Engineer: The target is a DUF5615 domain-containing protein from Bacteroidota: MKVLLDENIDIRFRNAFDNTGHEVFTVRYMGWNGIKNGQLLRLMQQEAFDVLIAVDKNLPYQQNADTLPVSVLILDVRKNVLTQLQLFVPLILERLANDLPKEMATLRIA

The starting binder is a nanobody: QVQLQESGGGLVQAGGSLRLSCAASGNIDSYTAFGWYRQAPGKEREFVAAIIYSRIASYADSVKGRFTISRDNAKNTVYLQMNSLKPEDTAVYYCASLALDYWGQGTQVTVSS

Here is the predicted structure of the unmutated complex.
Amino acid sequence: MKVLLDENIDIRFRNAFDNTGHEVFTVRYMGWNGIKNGQLLRLMQQEAFDVLIAVDKNLPYQQNADTLPVSVLILDVRKNVLTQLQLFVPLILERLANDLPKEMATLRIA
Amino acid sequence: QVQLQESGGGLVQAGGSLRLSCAASGNIDSYTAFGWYRQAPGKEREFVAAIIYSRIASYADSVKGRFTISRDNAKNTVYLQMNSLKPEDTAVYYCASLALDYWGQGTQVTVSS
Repeated sequence: MKVLLDENIDIRFRNAFDNTGHEVFTVRYMGWNGIKNGQLLRLMQQEAFDVLIAVDKNLPYQQNADTLPVSVLILDVRKNVLTQLQLFVPLILERLANDLPKEMATLRIA
Repeated sequence: QVQLQESGGGLVQAGGSLRLSCAASGNIDSYTAFGWYRQAPGKEREFVAAIIYSRIASYADSVKGRFTISRDNAKNTVYLQMNSLKPEDTAVYYCASLALDYWGQGTQVTVSS
């Protein structure tokens, strides 16, 4: 899948997906810094992205449309740091391997 | 219901090798991802390696080139081959399937200098 990591995710998190068959990009690499969520999702659709990975829990209430242009995965991290983000790697790989509906889903680790 | 049971931990000298096993029971398919995690005393749990399908793997930088995750779908078992072990690899190692919210009981690995 073609994956975008949101602006506030540590860019080193991309390295966890090396050799997984997914194309992973950051907002910084795309030159999309500061673009607001609604426009960001439209740009992602235009560039044939499949999924946004983010940590911002406020995204759900900012999207009022009936459908999302792309899938959105929210990581429910305790801290937005690389070691906490990395705990989600098996769960992310599983979600990318299956049908991924164009909706927002929050991922949690017990 | 899925159950996970780790085995293969123990005491080993630095530079040595161990192979951990994670036996899974219940309804498991190739789309289920498995992870190895570890936790040393006084430290937070950390990611070690992940596998999905038969061979699509991800590794933490600290173990790349030394550890290999693999899976035997016929036996429903996930392995972690640990080579060139260092004292800092000492921890309790856990197998988990986070999509199913299942964790093993853990197996102790102790690496002496």

Where does it sit?

Analyst: On a largely helical patch around target Pro90 and Glu94, flanked by loops. All structures and binding effects here are computed, not measured. Numbering runs sequentially along each chain, without an antibody scheme.

Engineer: Is a nanobody variant with leucine in place of Ile56 and threonine in place of Ala99 an improvement?

Analyst: No, it's a large predicted step backward. Leu56 still rests on target Thr20, Thr99 adds a hydrogen bond to target Glu94, and binder Lys64 gains a salt bridge to target Asp18. These contacts don't explain the loss.

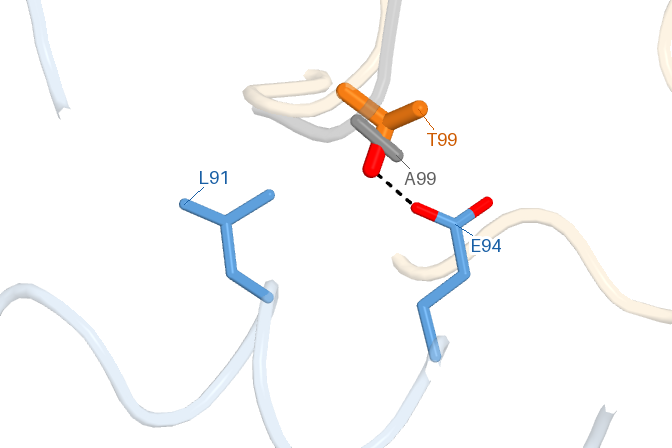
Threonine (orange) in place of Ala99 (gray), with target Leu91 and Glu94 (blue). These views use one predicted model apiece and draw its polar contacts as dashes; the text follows the consensus of the predictions, so the two can differ.

Engineer: I only have budget for better binders. Does asparagine in place of Ala33, with arginine in place of Tyr53, qualify?

Analyst: It doesn't; predicted binding goes down. Arg53 adds hydrogen bonds to target Ala97 and Asn98, but position 33 loses its packing against target Pro90 and its backbone hydrogen bond to Glu94, which may matter more.

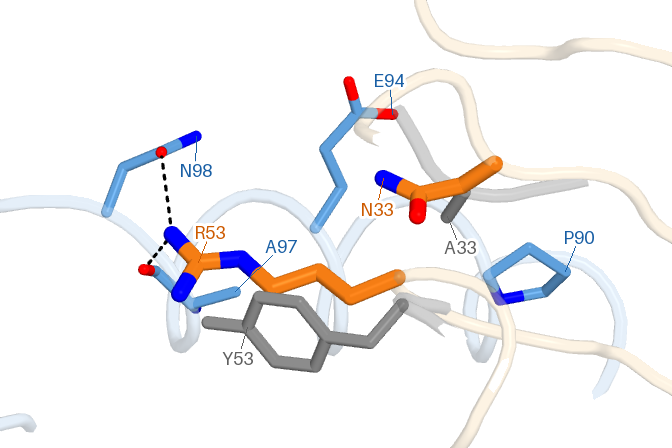
Arginine at 53 and asparagine at 33, with target Pro90, Glu94, Ala97 and Asn98.

Engineer: Does threonine in place of Ala33, with isoleucine in place of Gly35, enhance binding?

Analyst: No, it sharply reduces predicted binding, leaving no reliable pose. Both original residues lie by target Pro90, where branched side chains may not fit.

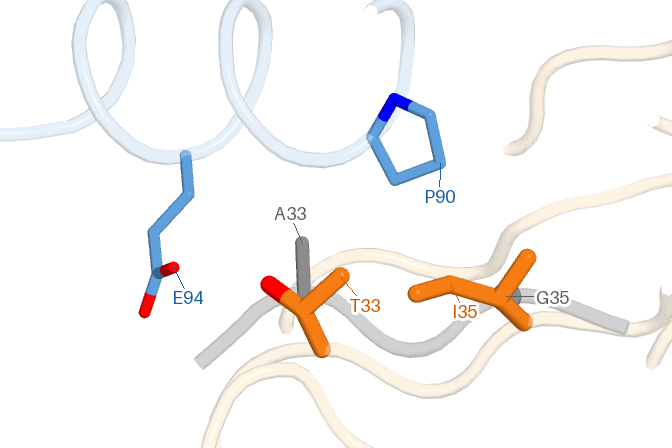
Threonine at 33 and isoleucine at 35, with target Pro90 and Glu94.

Engineer: Is isoleucine in place of Thr32, with leucine in place of Ile56, harmful or helpful?

Analyst: Very harmful, the predictions suggest. Thr32 only grazes target Glu94, and Ile56 rests on target Thr20. The variant can't be placed confidently, so the cause is unclear.

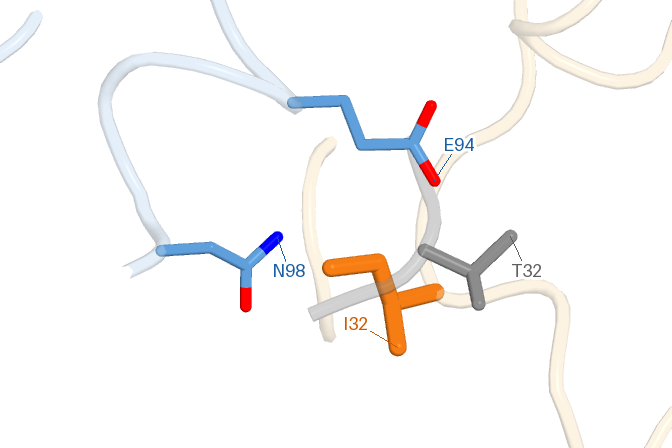
Isoleucine at 32, with target Glu94 and Asn98.

Engineer: Does leucine in place of Phe34, with tryptophan in place of Tyr53, make the binder less effective?

Analyst: Yes, far less, as modelled, with no dependable pose. Tyr53 lies against target Ala97, while Phe34 hardly reaches the target and may instead support the nanobody's fold. Either swap could be responsible.

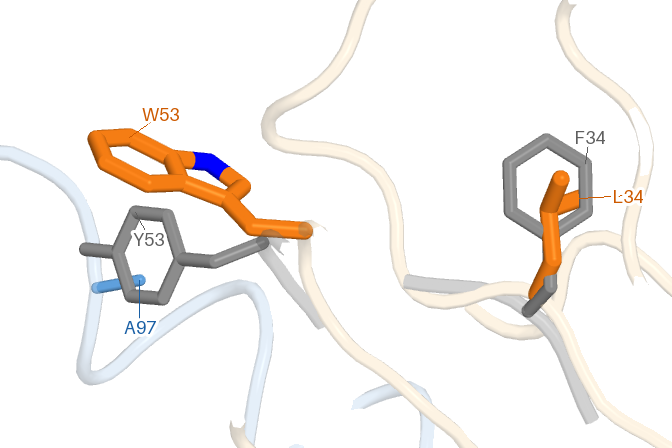
Tryptophan at 53 and leucine at 34, overlaid on the parent pose, with target Ala97.

Engineer: Does aspartate in place of Tyr31, with arginine in place of Ser58, make a weaker or stronger partner?

Analyst: Much weaker, by prediction, and its placement is uncertain. Tyr31 only brushes the target, but Ser58 hydrogen-bonds to the backbone of target Ala16, where arginine may be too long.

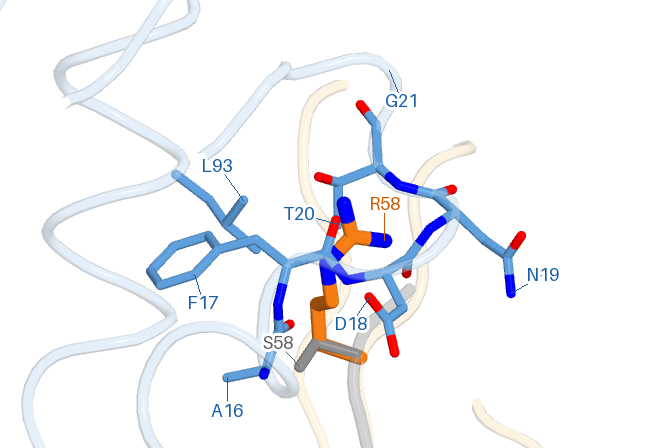
Arginine at 58, overlaid on the parent pose, with target Ala16 through Gly21.

Engineer: Is lysine in place of Thr32, with glycine in place of Leu98, an improvement over the starting sequence?

Analyst: Yes, a predicted improvement, and this becomes the parent sequence. Lys32 meets target Ala97 and hydrogen-bonds to Asn98 and, through its backbone, Glu94. Position 98 trades packing against target Ile109 for a backbone-to-backbone hydrogen bond with Leu91, while binder Leu100 settles against target Pro90, Leu91 and Ile109. Some packing elsewhere is lost, but glycine may let CDR3, the third binding loop, approach more closely.

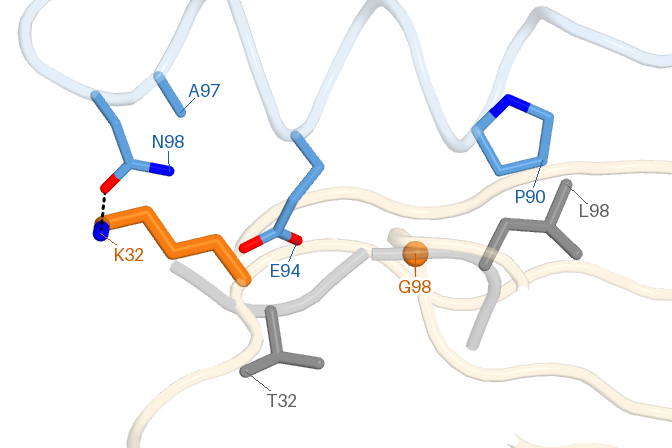
Glycine at 98 and lysine at 32, with the old binder overlaid on the new pose beside target Pro90, Glu94, Ala97 and Asn98.

Engineer: Does leucine in place of Ile56, with glycine in place of Leu100, qualify for my budget?

Analyst: It qualifies; predicted binding goes up, and both swaps join the parent sequence. Leu56 keeps touching target Thr20. Gly100 gives up leucine's packing, but binder Tyr37 reaches target Ile109, binder Ala33 meets target Leu93, and binder Arg45 hydrogen-bonds to target Ala110's backbone. Less loop bulk may let the framework settle in.

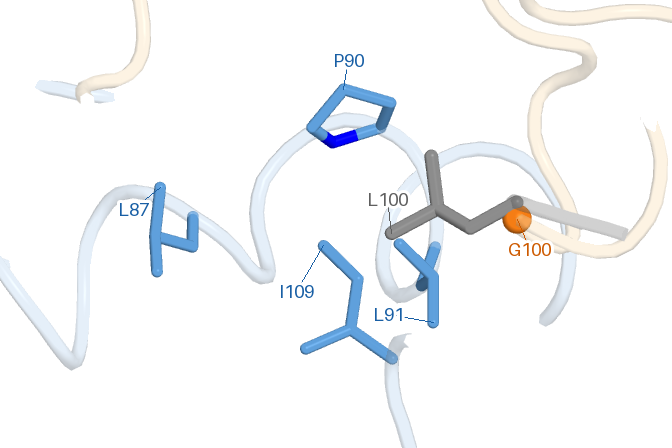
Glycine at 100, with target Leu87, Pro90, Leu91 and Ile109.

Engineer: Does phenylalanine in place of Gly35, with methionine in place of Ala50, enhance binding?

Analyst: No, expected binding falls steeply, and no trustworthy pose emerges. Ala50 sits against target Pro90 and Gly35 skims it, so larger residues probably crowd its ring.

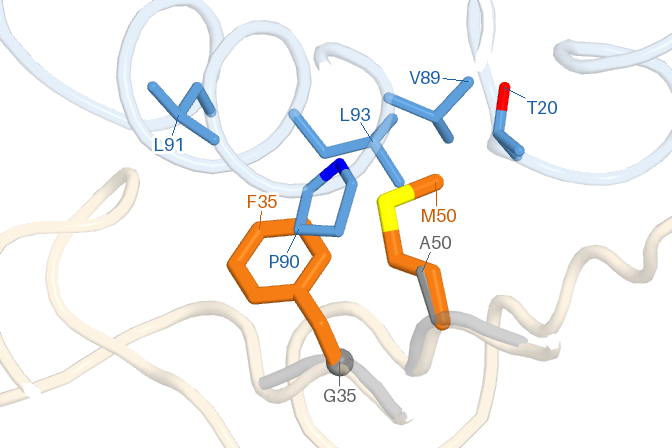
Methionine at 50 and phenylalanine at 35, overlaid on the parent pose, with target Val89, Pro90 and Leu93.

Engineer: Is arginine in place of Ser58, with glutamate in place of Gly98, harmful or helpful?

Analyst: Very harmful, as modelled, without a convincing pose. Both original residues hydrogen-bond to the target's backbone, at Ala16 and Leu91, and long charged replacements may prevent such close approaches.

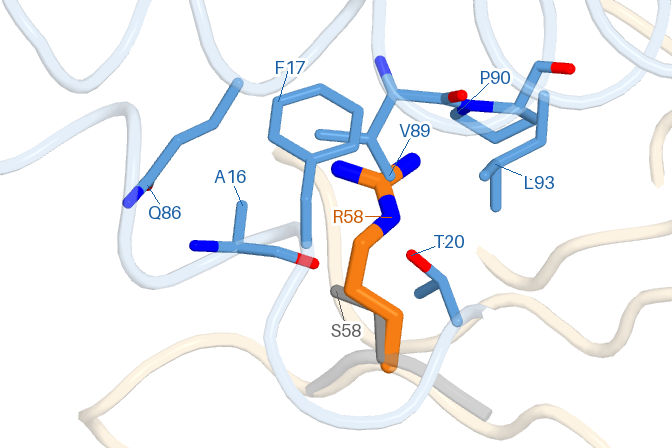
Arginine at 58, overlaid on the parent pose, with target Ala16, Phe17 and Thr20.

Engineer: Does phenylalanine in place of Tyr53, with alanine in place of Gly98, make the binder less effective?

Analyst: Yes, far less, by prediction. Phe53 touches target Ala97 as tyrosine does. Ala98 meets target Glu94 but loses the Leu91 hydrogen bond, and binder Tyr37 and Trp103 leave target Ile109. Even a methyl group may be too much here.

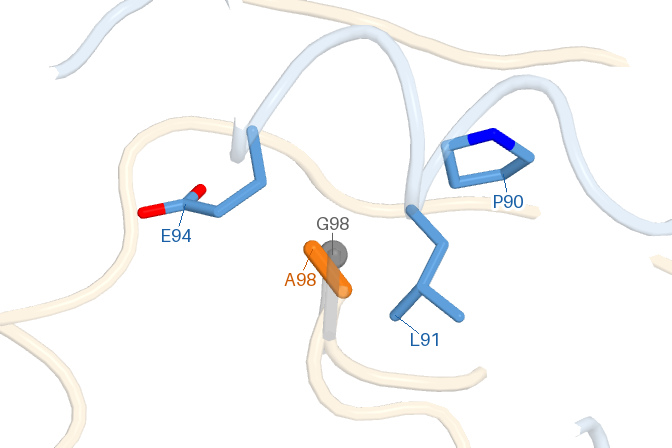
Alanine at 98, with target Pro90, Leu91 and Glu94.

Engineer: Is the variant with methionine in place of Tyr31 and tyrosine in place of Gly98 weaker or stronger?

Analyst: Much weaker, the predictions indicate. Position 31 loosens against target Glu94 while Tyr98 leans on it. Binder Glu44 gains a salt bridge to target Arg78, but the bond to target Leu91 and the same Ile109 contacts disappear, again suggesting glycine matters.

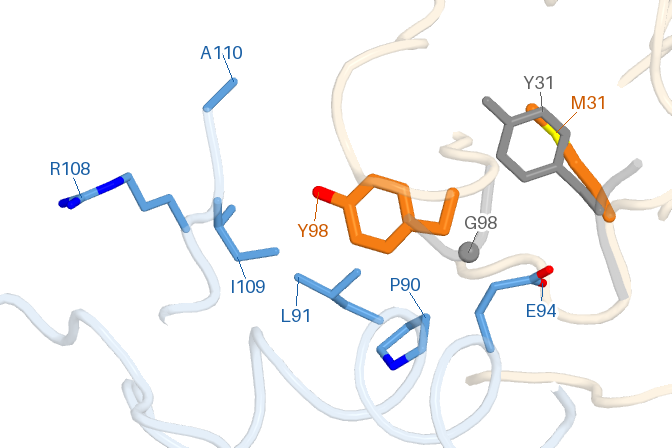
Tyrosine at 98 and methionine at 31, with target Leu91, Glu94 and Ile109.

Engineer: Does asparagine in place of Lys32, with methionine in place of Gly98, improve on the parent sequence?

Analyst: No, it's a predicted step backward. Asn32 hydrogen-bonds to target Glu94 but loses Ala97 and Asn98. Met98 nestles against target Pro90, Leu91 and Glu94, yet lacks glycine's backbone bond. The added packing apparently doesn't compensate.

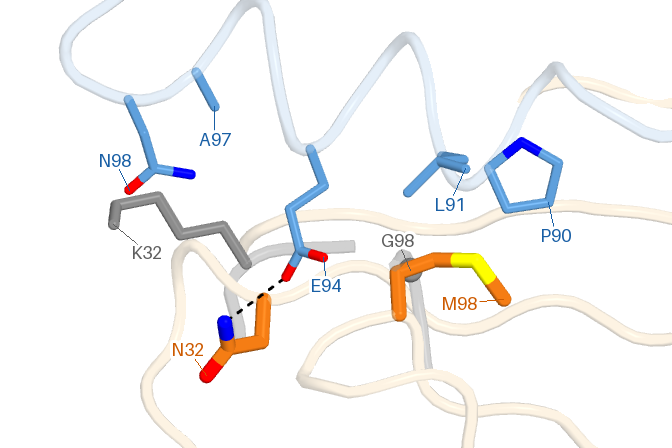
Methionine at 98 and asparagine at 32, with target Leu91, Glu94, Ala97 and Asn98.

Engineer: Does glutamate in place of Ser30, with leucine in place of Ala50, earn a place in my budget?

Analyst: It doesn't; computed binding drops sharply, with no reliable placement. Leucine may crowd target Pro90, or glutamate may repel target Glu94, which Ser30 just brushes.

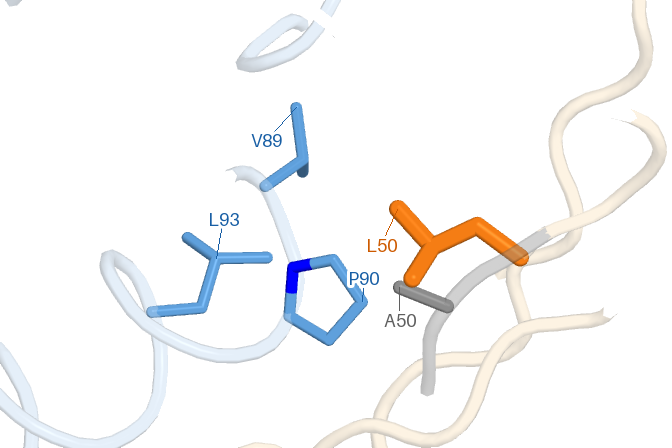
Leucine at 50, with target Val89, Pro90 and Leu93.

Engineer: Does isoleucine in place of Tyr31, with lysine in place of Ile52, enhance binding?

Analyst: Yes, it enhances predicted binding, and both swaps are kept. Lys52 retains contact with target Leu93 and adds hydrogen bonds to His22 and Thr20's backbone, plausibly because lysine combines a greasy stem with a polar tip. Binder Glu44 gains a salt bridge to target Arg78, although Ile31 scarcely reaches target Glu94 and binder Lys32 loses its bond to target Asn98.

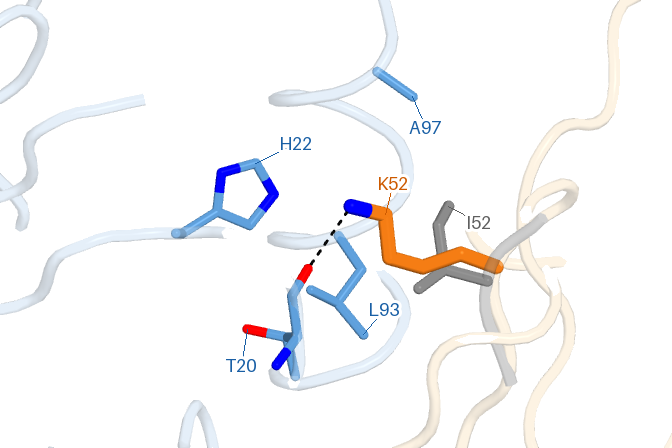
Lysine at 52, with target Thr20, His22, Leu93 and Ala97.

Engineer: Is lysine in place of Ala33, with methionine in place of Ser58, harmful or helpful?

Analyst: Very harmful, by prediction, leaving the pose unresolved. Ala33 fits against target Leu93 and Glu94, probably without room for lysine, and methionine lacks serine's hydroxyl for bonding to target Ala16.

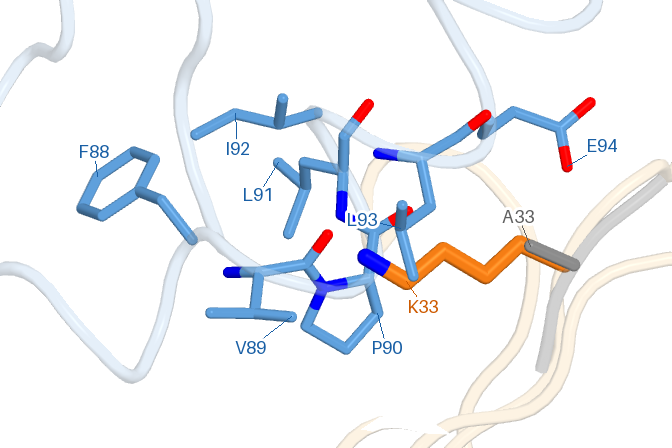
Lysine at 33, overlaid on the parent pose, with target Phe88 through Glu94.

Engineer: Which design is best overall?

Analyst: The latest parent sequence, carrying Ile31, Lys32, Lys52, Leu56, Gly98 and Gly100. It has a confidently modelled interface and is predicted to bind far better than the start: QVQLQESGGGLVQAGGSLRLSCAASGNIDSIKAFGWYRQAPGKEREFVAAIKYSRLASYADSVKGRFTISRDNAKNTVYLQMNSLKPEDTAVYYCASGAGDYWGQGTQVTVSS

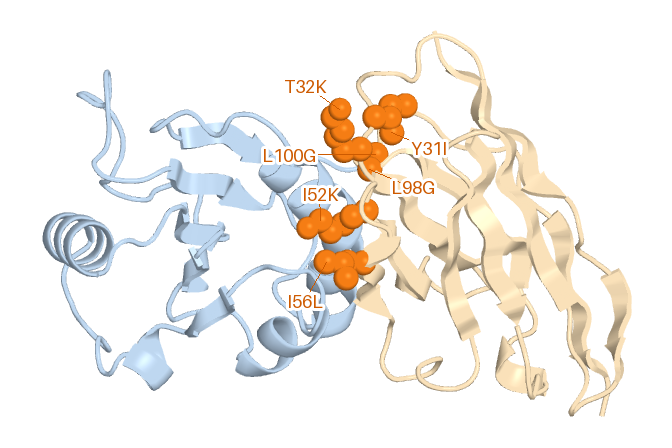
The final complex, with the target pale blue, the binder pale orange and changed side chains as orange spheres.

Engineer: What does this target want from a binder?

Analyst: The predictions favor framework aromatics on its hydrophobic patch: binder Tyr37 and Phe47 over target Leu87 and Pro90, and binder Trp103 against target Ile109. They favor small binder residues at 33, 35 and 50, serine at 58, and glycine at 98 and 100, with Gly98 bonding to target Leu91's backbone. Around that core, long polar side chains suit: binder Lys32 by target Glu94, binder Lys52 by target Thr20 and His22, and binder Glu44 by target Arg78.

They argue against enlarging binder positions 33, 35, 50, 58 or 98, even when new contacts appear. Because the swaps come in pairs, each position's contribution remains an inference.